The starting design is a nanobody (VHH) that lays its CDR3 along a strand of a bacterial endonuclease, with CDR1 alongside. Every structure here is computed, and every verdict on binding comes from a prediction of the interface rather than a measurement.

Target sequence: MWFCYIVKCSDSSYYVGITKDLESRVSEHNAGYGSAYTAARRPVRLLWYEEHETRSSATKREGQIKRWRRAQKETLIAERSHSPV

Starting nanobody: QVQLVESGGGVVQPGRSLRLSCAASGSGFRISDMGWYRQAPGKQRELVASIKTSGSKTNYADSVKGRFTISRDNSKNTMYLQMNSLKPEDTAVYYCYARALVLNSYGDFVFKDYWGQGTQVTVSS

In silico complex, binder last:
């Protein structure tokens, strides 16, 4: 199981990534080990995620979302109220 | 909020088997990890077995390894503990535990811990 995810940084910017473990990855970001971008903008907060069966599928989704404008990311995040239980 | 309900406890003779179940219910959650803990009278609560969301990573206490098997059915948000070759030393209250990703009132996904009420397992002749 892979996840594509969006975190909100302390400067209100969004960071998009993939991981096999959402809890560990968010913890890494907040500990300063995630990326240079998020380390400088801590704390980060998890706003959205999506399940993917393969790394390839998650990577393609990550690339797609990274190219989106802010408003498109915000639309996706707002729709999370319909995420499966 | 998440509610955990255990079932399957009881009184059995040494060498017999029991199967515990734990059902998670509620709304707006995704189970990350689940596990079974136990507490005997006068002792601290201890981990018995744990299982991650994928079900591919399990962990067992040395005292139960080879006798107990943890499994989960993600479609039912239910976890099981198959307890074989039960010993008097296994007598305890068994608690279901879950760590879940929940959407909080601020609009953030956060991880929270949940506990069941416990089910008694008694192994005696």
């Amino acid at each position: 199981m892979w996840f594509c995810y969006i975190v909100k940084c302390s400067d209100s910017s969004y960071y998009v990534g993939i991981t096999k473990d959402l809890e560990s990855r968010v913890s890494e970001h907040n500990a300063g080990y995630g990326s240079a971008y998020t380390a400088a903008r801590r704390p980060v907060r998890l706003l959205w995620y999506e399940e993917h069966e393969t790394r390839s599928s998650a990577t393609k989704r990550e690339g797609q979302i990274k190219r989106w404008r802010r408003a498109q990311k915000e639309t996706l995040i707002a729709e999370r109220s319909h995420s499966p239980v | 909020q998440v509610q955990l309900v255990e079932s399957g406890g009881g009184v059995v003779q040494p060498g017999r088997s029991l199967r515990l179940s734990c059902a998670a219910s509620g709304s707006g959650f995704r189970i990350s990890d689940m596990g079974w803990y136990r507490q005997a009278p006068g002792k601290q609560r201890e981990l018995v077995a744990s299982i991650k969301t994928s079900g591919s990573k399990t962990n067992y206490a040395d005292s139960v390894k080879g006798r107990f098997t943890i499994s989960r059915d993600n479609s039912k948000n239910t976890m099981y503990l198959q307890m074989n070759s039960l010993k008097p030393e296994d007598t305890a209250v068994y608690y279901c535990y879950a760590r879940a990703l929940v959407l909080n009132s601020y609009g953030d996904f956060v991880f929270k811990d949940y506990w069941g009420q416990g089910t008694q397992v008694t192994v005696s002749s």

Numbering runs sequentially along each chain. In CDR3, F109 pairs its backbone with target L46 and rests against L46, L47, W48, Y49 and R80, while binder L101 covers target L46 and Y49. Salt bridges join binder R30 to target E51, binder R99 to target E23, and binder D108 to target R45. This is the first working design, and each mutant is built on and compared with the working design of the moment.

The first mutant is F29T+L101Y+D108K. Binder F29 grazes target V85, while L101 and D108 make the contacts just described. It is predicted to be severely damaging, and no reliable pose emerges. Lysine may repel target R45, though the other replacements could share the blame.

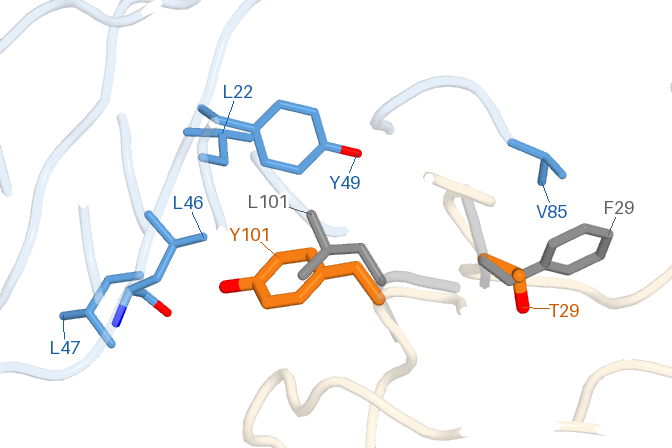
L101Y and F29T overlaid on the starting pose near target L46, Y49 and V85, with old side chains gray, new ones orange and target residues blue. Dashes in these pictures mark polar contacts in a single prediction; the text follows the consensus of the predictions, so the two can differ.

G28F+R30L+F111Y changes a glycine brushing target V85, an arginine against target F3, Y49 and E51, and a phenylalanine on the target's helical L22 and E23. A much weaker binder is expected. Its placement is uncertain, so the lost salt bridge and added bulk are only possible causes.

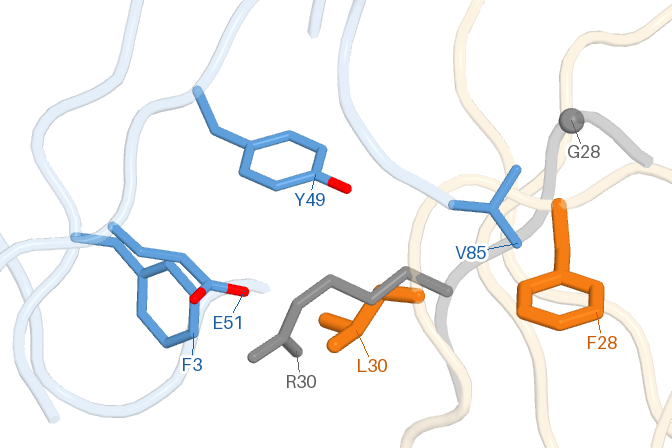
R30L and G28F overlaid on the starting pose near target F3, Y49, E51 and V85.

F109V alone replaces the ring lying across target L46 through Y49 and R80. It is predicted to be tolerated, without gain, so phenylalanine stays. Valine keeps the backbone hydrogen bond and touches target L46, L47 and Y49, but not W48 or R80. Binder R30 also leaves target F3, and binder L101 leaves target L46. A branched hydrophobic side chain apparently suffices here.

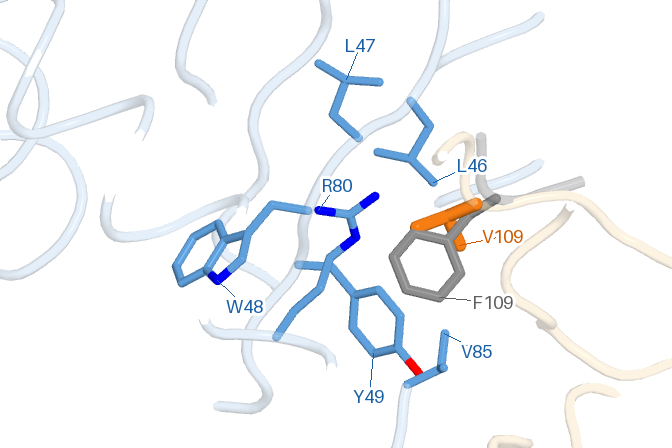
F109V beside target L46, L47, W48, Y49 and R80.

R30Y+R99K exchanges the arginines that bridge to target E51 and E23. This is predicted to be damaging and gives no dependable pose. Lysine retains the charge but may reach target E23 less well, although its effect cannot be separated from the tyrosine's.

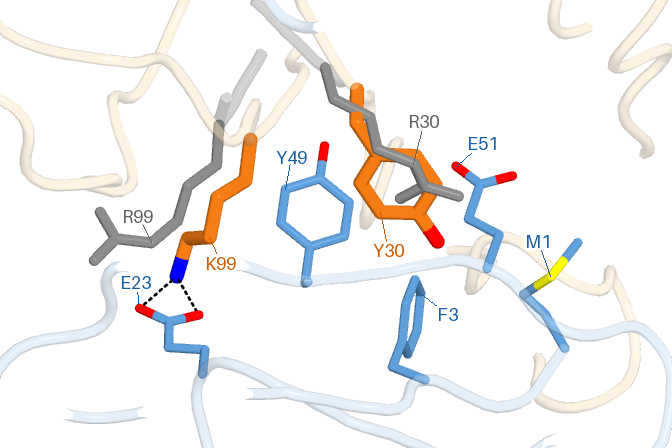
R30Y and R99K with target F3, E23, Y49 and E51.

F29Q+L103D alters residues that only skim target V85 and R80, respectively. The pair is predicted to be tolerated, with no gain, and is not kept. Neither new side chain holds a steady contact, suggesting that those light touches contribute little.

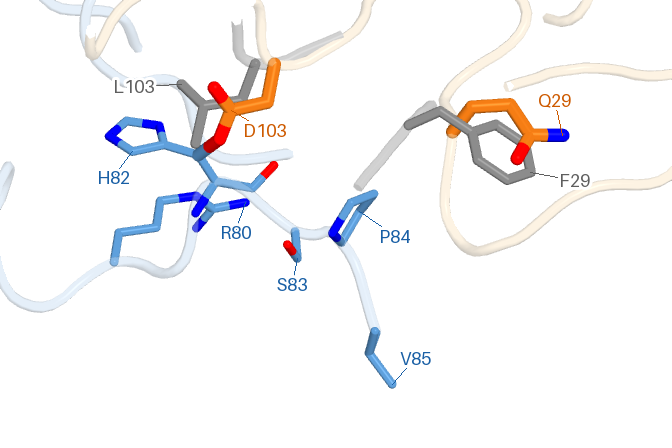
L103D and F29Q near target R80 and H82 through V85.

F29Q+S32T+L101M changes residues lightly touching target V85 and E23, along with the leucine on target L46 and Y49. It is expected to be a weaker binder and cannot be placed confidently. Since F29Q is tolerated in the previous mutant, suspicion falls on S32T or the more flexible methionine.

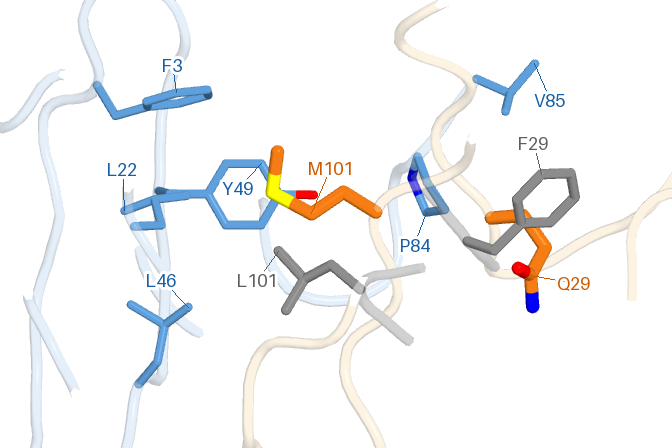
L101M and F29Q near target L46, Y49, P84 and V85.

F109A cuts the ring on the target strand back to a methyl group. The replacement is predicted to be highly damaging, leaving no trustworthy pose. Given that valine is tolerated, the backbone pairing with target L46 probably needs more hydrophobic support than alanine offers.

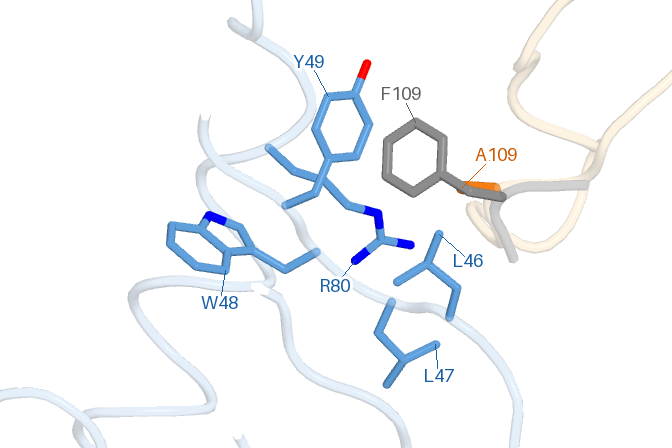
F109A overlaid on the starting pose beside target L46 through Y49 and R80.

R30P+L101Y+G107Q replaces the partner of target E51, the leucine on target L46 and Y49, and a glycine whose backbone hydrogen-bonds to target R80. It is expected to be a far weaker binder, with no settled pose. Adding proline and removing glycine could distort both loops, and tyrosine may crowd the leucine's site.

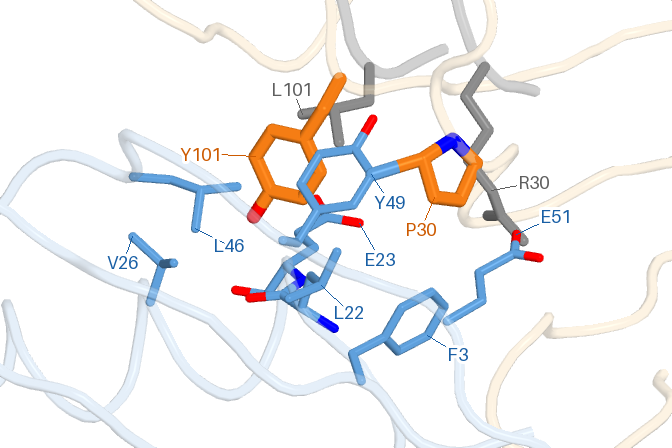
L101Y and R30P with target F3, L22, L46, Y49 and E51.

F109D puts a carboxylate where the ring meets target L46 through Y49 and R80. This is predicted to be severely damaging. No clear pose results, and burying a charge against this largely hydrophobic patch probably costs more than target R80 could repay.

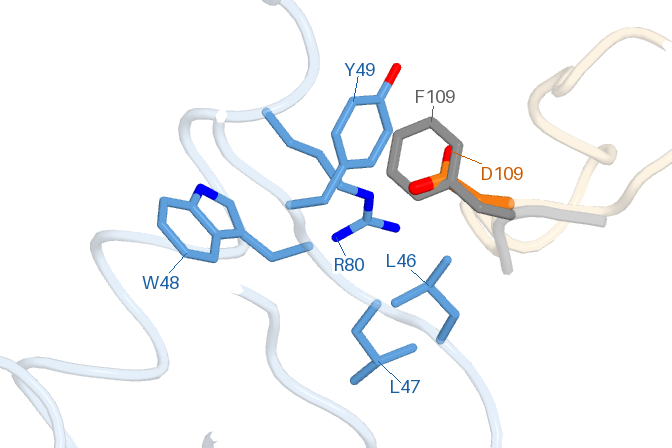
F109D overlaid on the starting pose beside target L46 through Y49 and R80.

In F29Y+G107D+D108R, the original residues graze target V85, hydrogen-bond to R80 and pair with R45, respectively. A weaker binder is expected, and its position is unresolved. Arginine facing target R45 is a plausible liability, but it is not isolated.

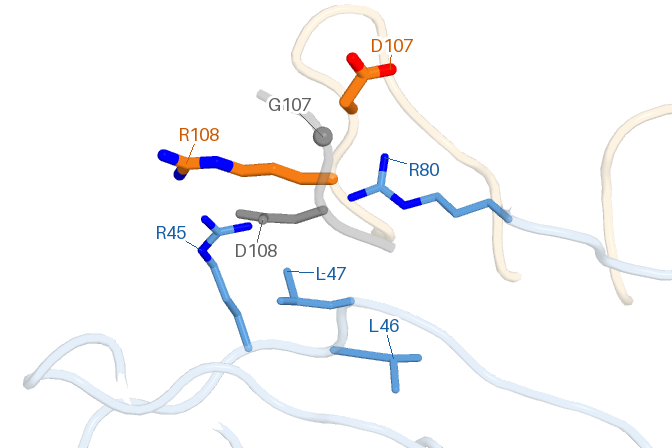
D108R and G107D near target R45, L46, L47 and R80.

D108E lengthens the acid paired with target R45 by one carbon. It is predicted to be advantageous and becomes the working design. Glutamate keeps the packing and salt bridge, binder F109 gains contact with target H82, and binder D33 no longer sits near the like-charged target E23. The extra reach may let the nanobody settle more comfortably.

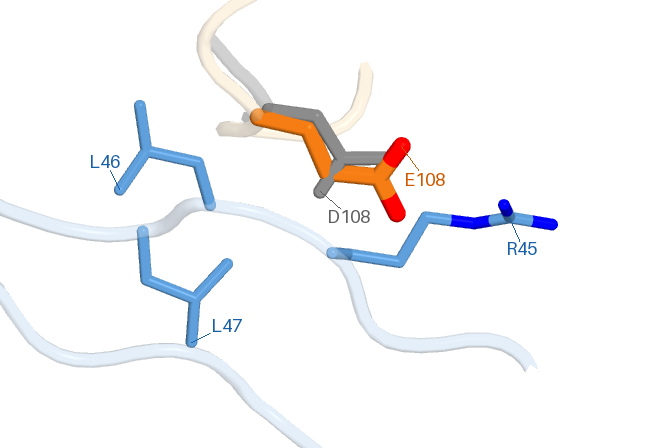
D108E beside target R45, L46 and L47.

I31D+L101Y+F109Y changes an isoleucine with no steady contact and both hydrophobic residues over target L46 and Y49. It is predicted to be very damaging and lacks a reliable pose. The larger, more polar tyrosines may fit the patch poorly, or aspartate may unsettle CDR1.

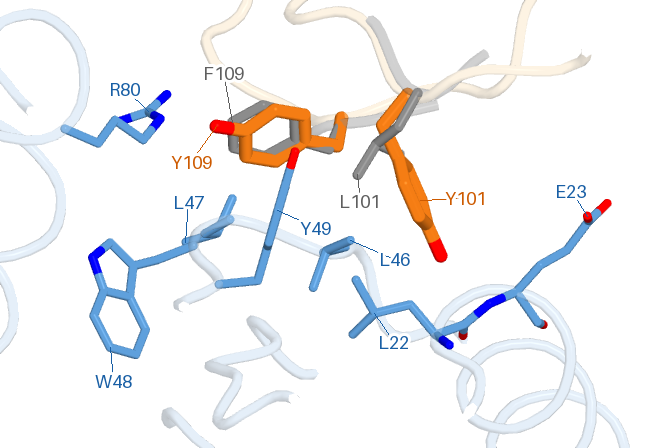
F109Y and L101Y near target L22, L46 through Y49 and R80.

G28F+R99Q+E108R alters a glycine now brushing target P84 and the salt-bridge partners of target E23 and R45. A much weaker binder is expected. The complex cannot be modelled confidently, but neutralizing one charged partner and reversing the other is a likely cause.

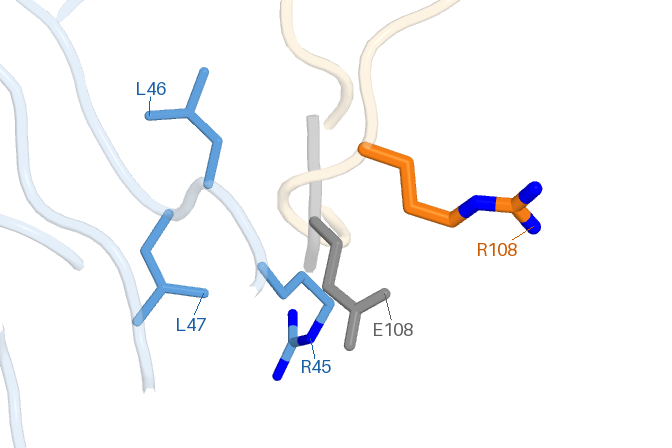
E108R beside target R45, L46 and L47.

G28V+R30Y+Y106E replaces that same glycine, the arginine on target F3, Y49 and E51, and a tyrosine without steady contact. It is expected to be a stronger binder, and all three replacements carry forward. Binder V28 lies against target V85 and pairs backbones with it, Y30 rests on target F3, and E106 stays unengaged. Binder F29 now touches target Y49 and P84, with a backbone hydrogen bond to Y49. This rearranged CDR1 may outweigh the lost bridge to target E51, though no single replacement can be credited.

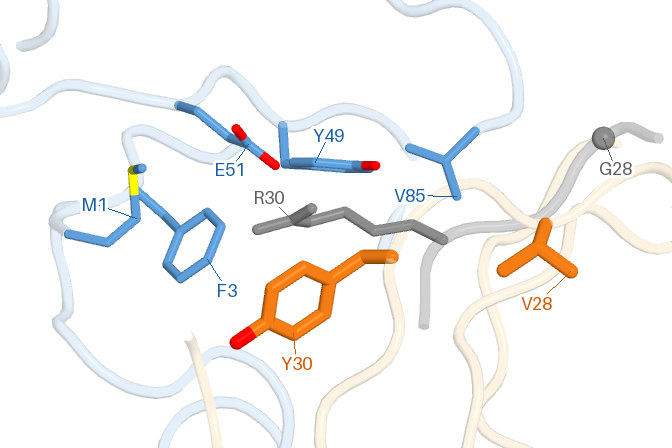
R30Y and G28V with target F3, Y49, E51 and V85.

T58I+V102K changes a CDR2 residue and a CDR3 residue, neither in steady contact with the target. The pair is predicted to be advantageous and joins the working design. Neither new residue engages the target. Binder Y30 takes over from F29 the packing and backbone hydrogen bond to target Y49, and binder V28 loses its hydrogen bond to target V85. These contacts do not clearly explain the gain.

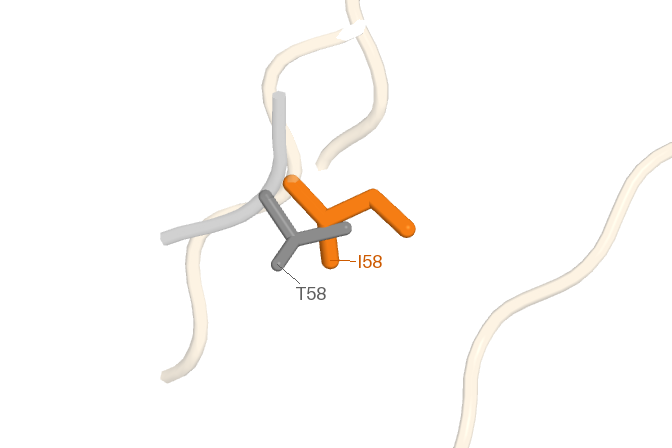
T58I, with no target residue near enough to draw.

L101I moves the branch point of the side chain on target L46 and Y49. It is predicted to be damaging. Isoleucine keeps target Y49 but loses L46, and binder Y30 loses its hydrogen bond to target Y49. Shape seems to matter here as well as hydrophobicity.

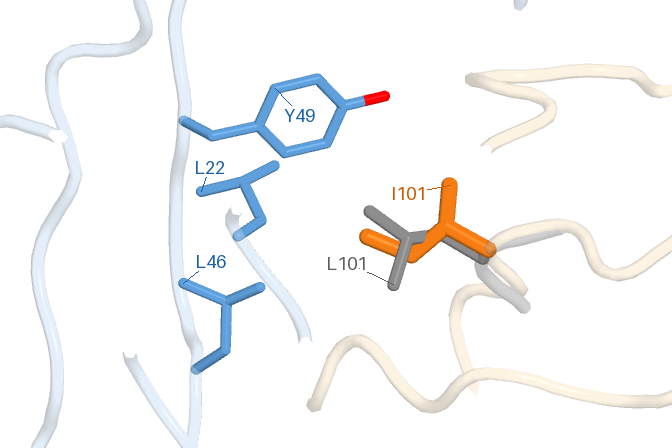
L101I beside target L22, L46 and Y49.

Y30F+S54I removes the hydroxyl from the ring on target F3 and Y49 and enlarges a serine grazing target K20. It is expected to be a far weaker binder. Binder F30 keeps only target F3, I54 meets target D21, and binder L101 slips off target L46. The loosened hold on the strand may be responsible, but either replacement could cause it.

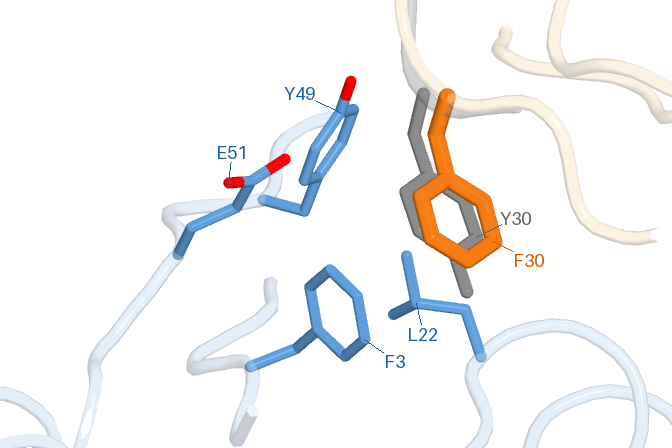
Y30F near target F3, L22, Y49 and E51.

The best design is G28V+R30Y+T58I+V102K+Y106E+D108E. It is expected to be a much stronger binder than the start, with moderate confidence in its modelled interface.

Final nanobody: QVQLVESGGGVVQPGRSLRLSCAASGSVFYISDMGWYRQAPGKQRELVASIKTSGSKINYADSVKGRFTISRDNSKNTMYLQMNSLKPEDTAVYYCYARALKLNSEGEFVFKDYWGQGTQVTVSS

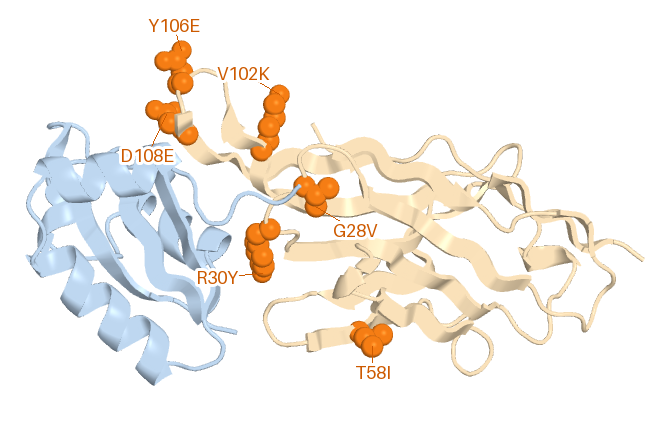
The final complex, with the target pale blue, the binder pale orange and side chains differing from the start as orange spheres.

The predictions favor a binder that covers target L46 through Y49 with well-fitted hydrophobic side chains. Binder position 109 pairs its backbone with that strand and takes phenylalanine or valine, while position 101 prefers leucine to isoleucine. Around this core, they favor an acid at 108 facing target R45, glutamate over aspartate, and retaining arginine at 99 facing target E23. Tyrosine at 30 suits target F3 and Y49 in the company of V28 and E106, so the bridge to target E51 appears dispensable. In the final model, binder F111 also covers target L22 and E23, binder L103 and G107 hold target R80, and binder F29 touches target S83.

The predictions disfavor a tiny or acidic residue at 109. A positive charge at 108, tyrosine at 101 and loss of arginine at 99 also look worth avoiding, although each appears only alongside other replacements.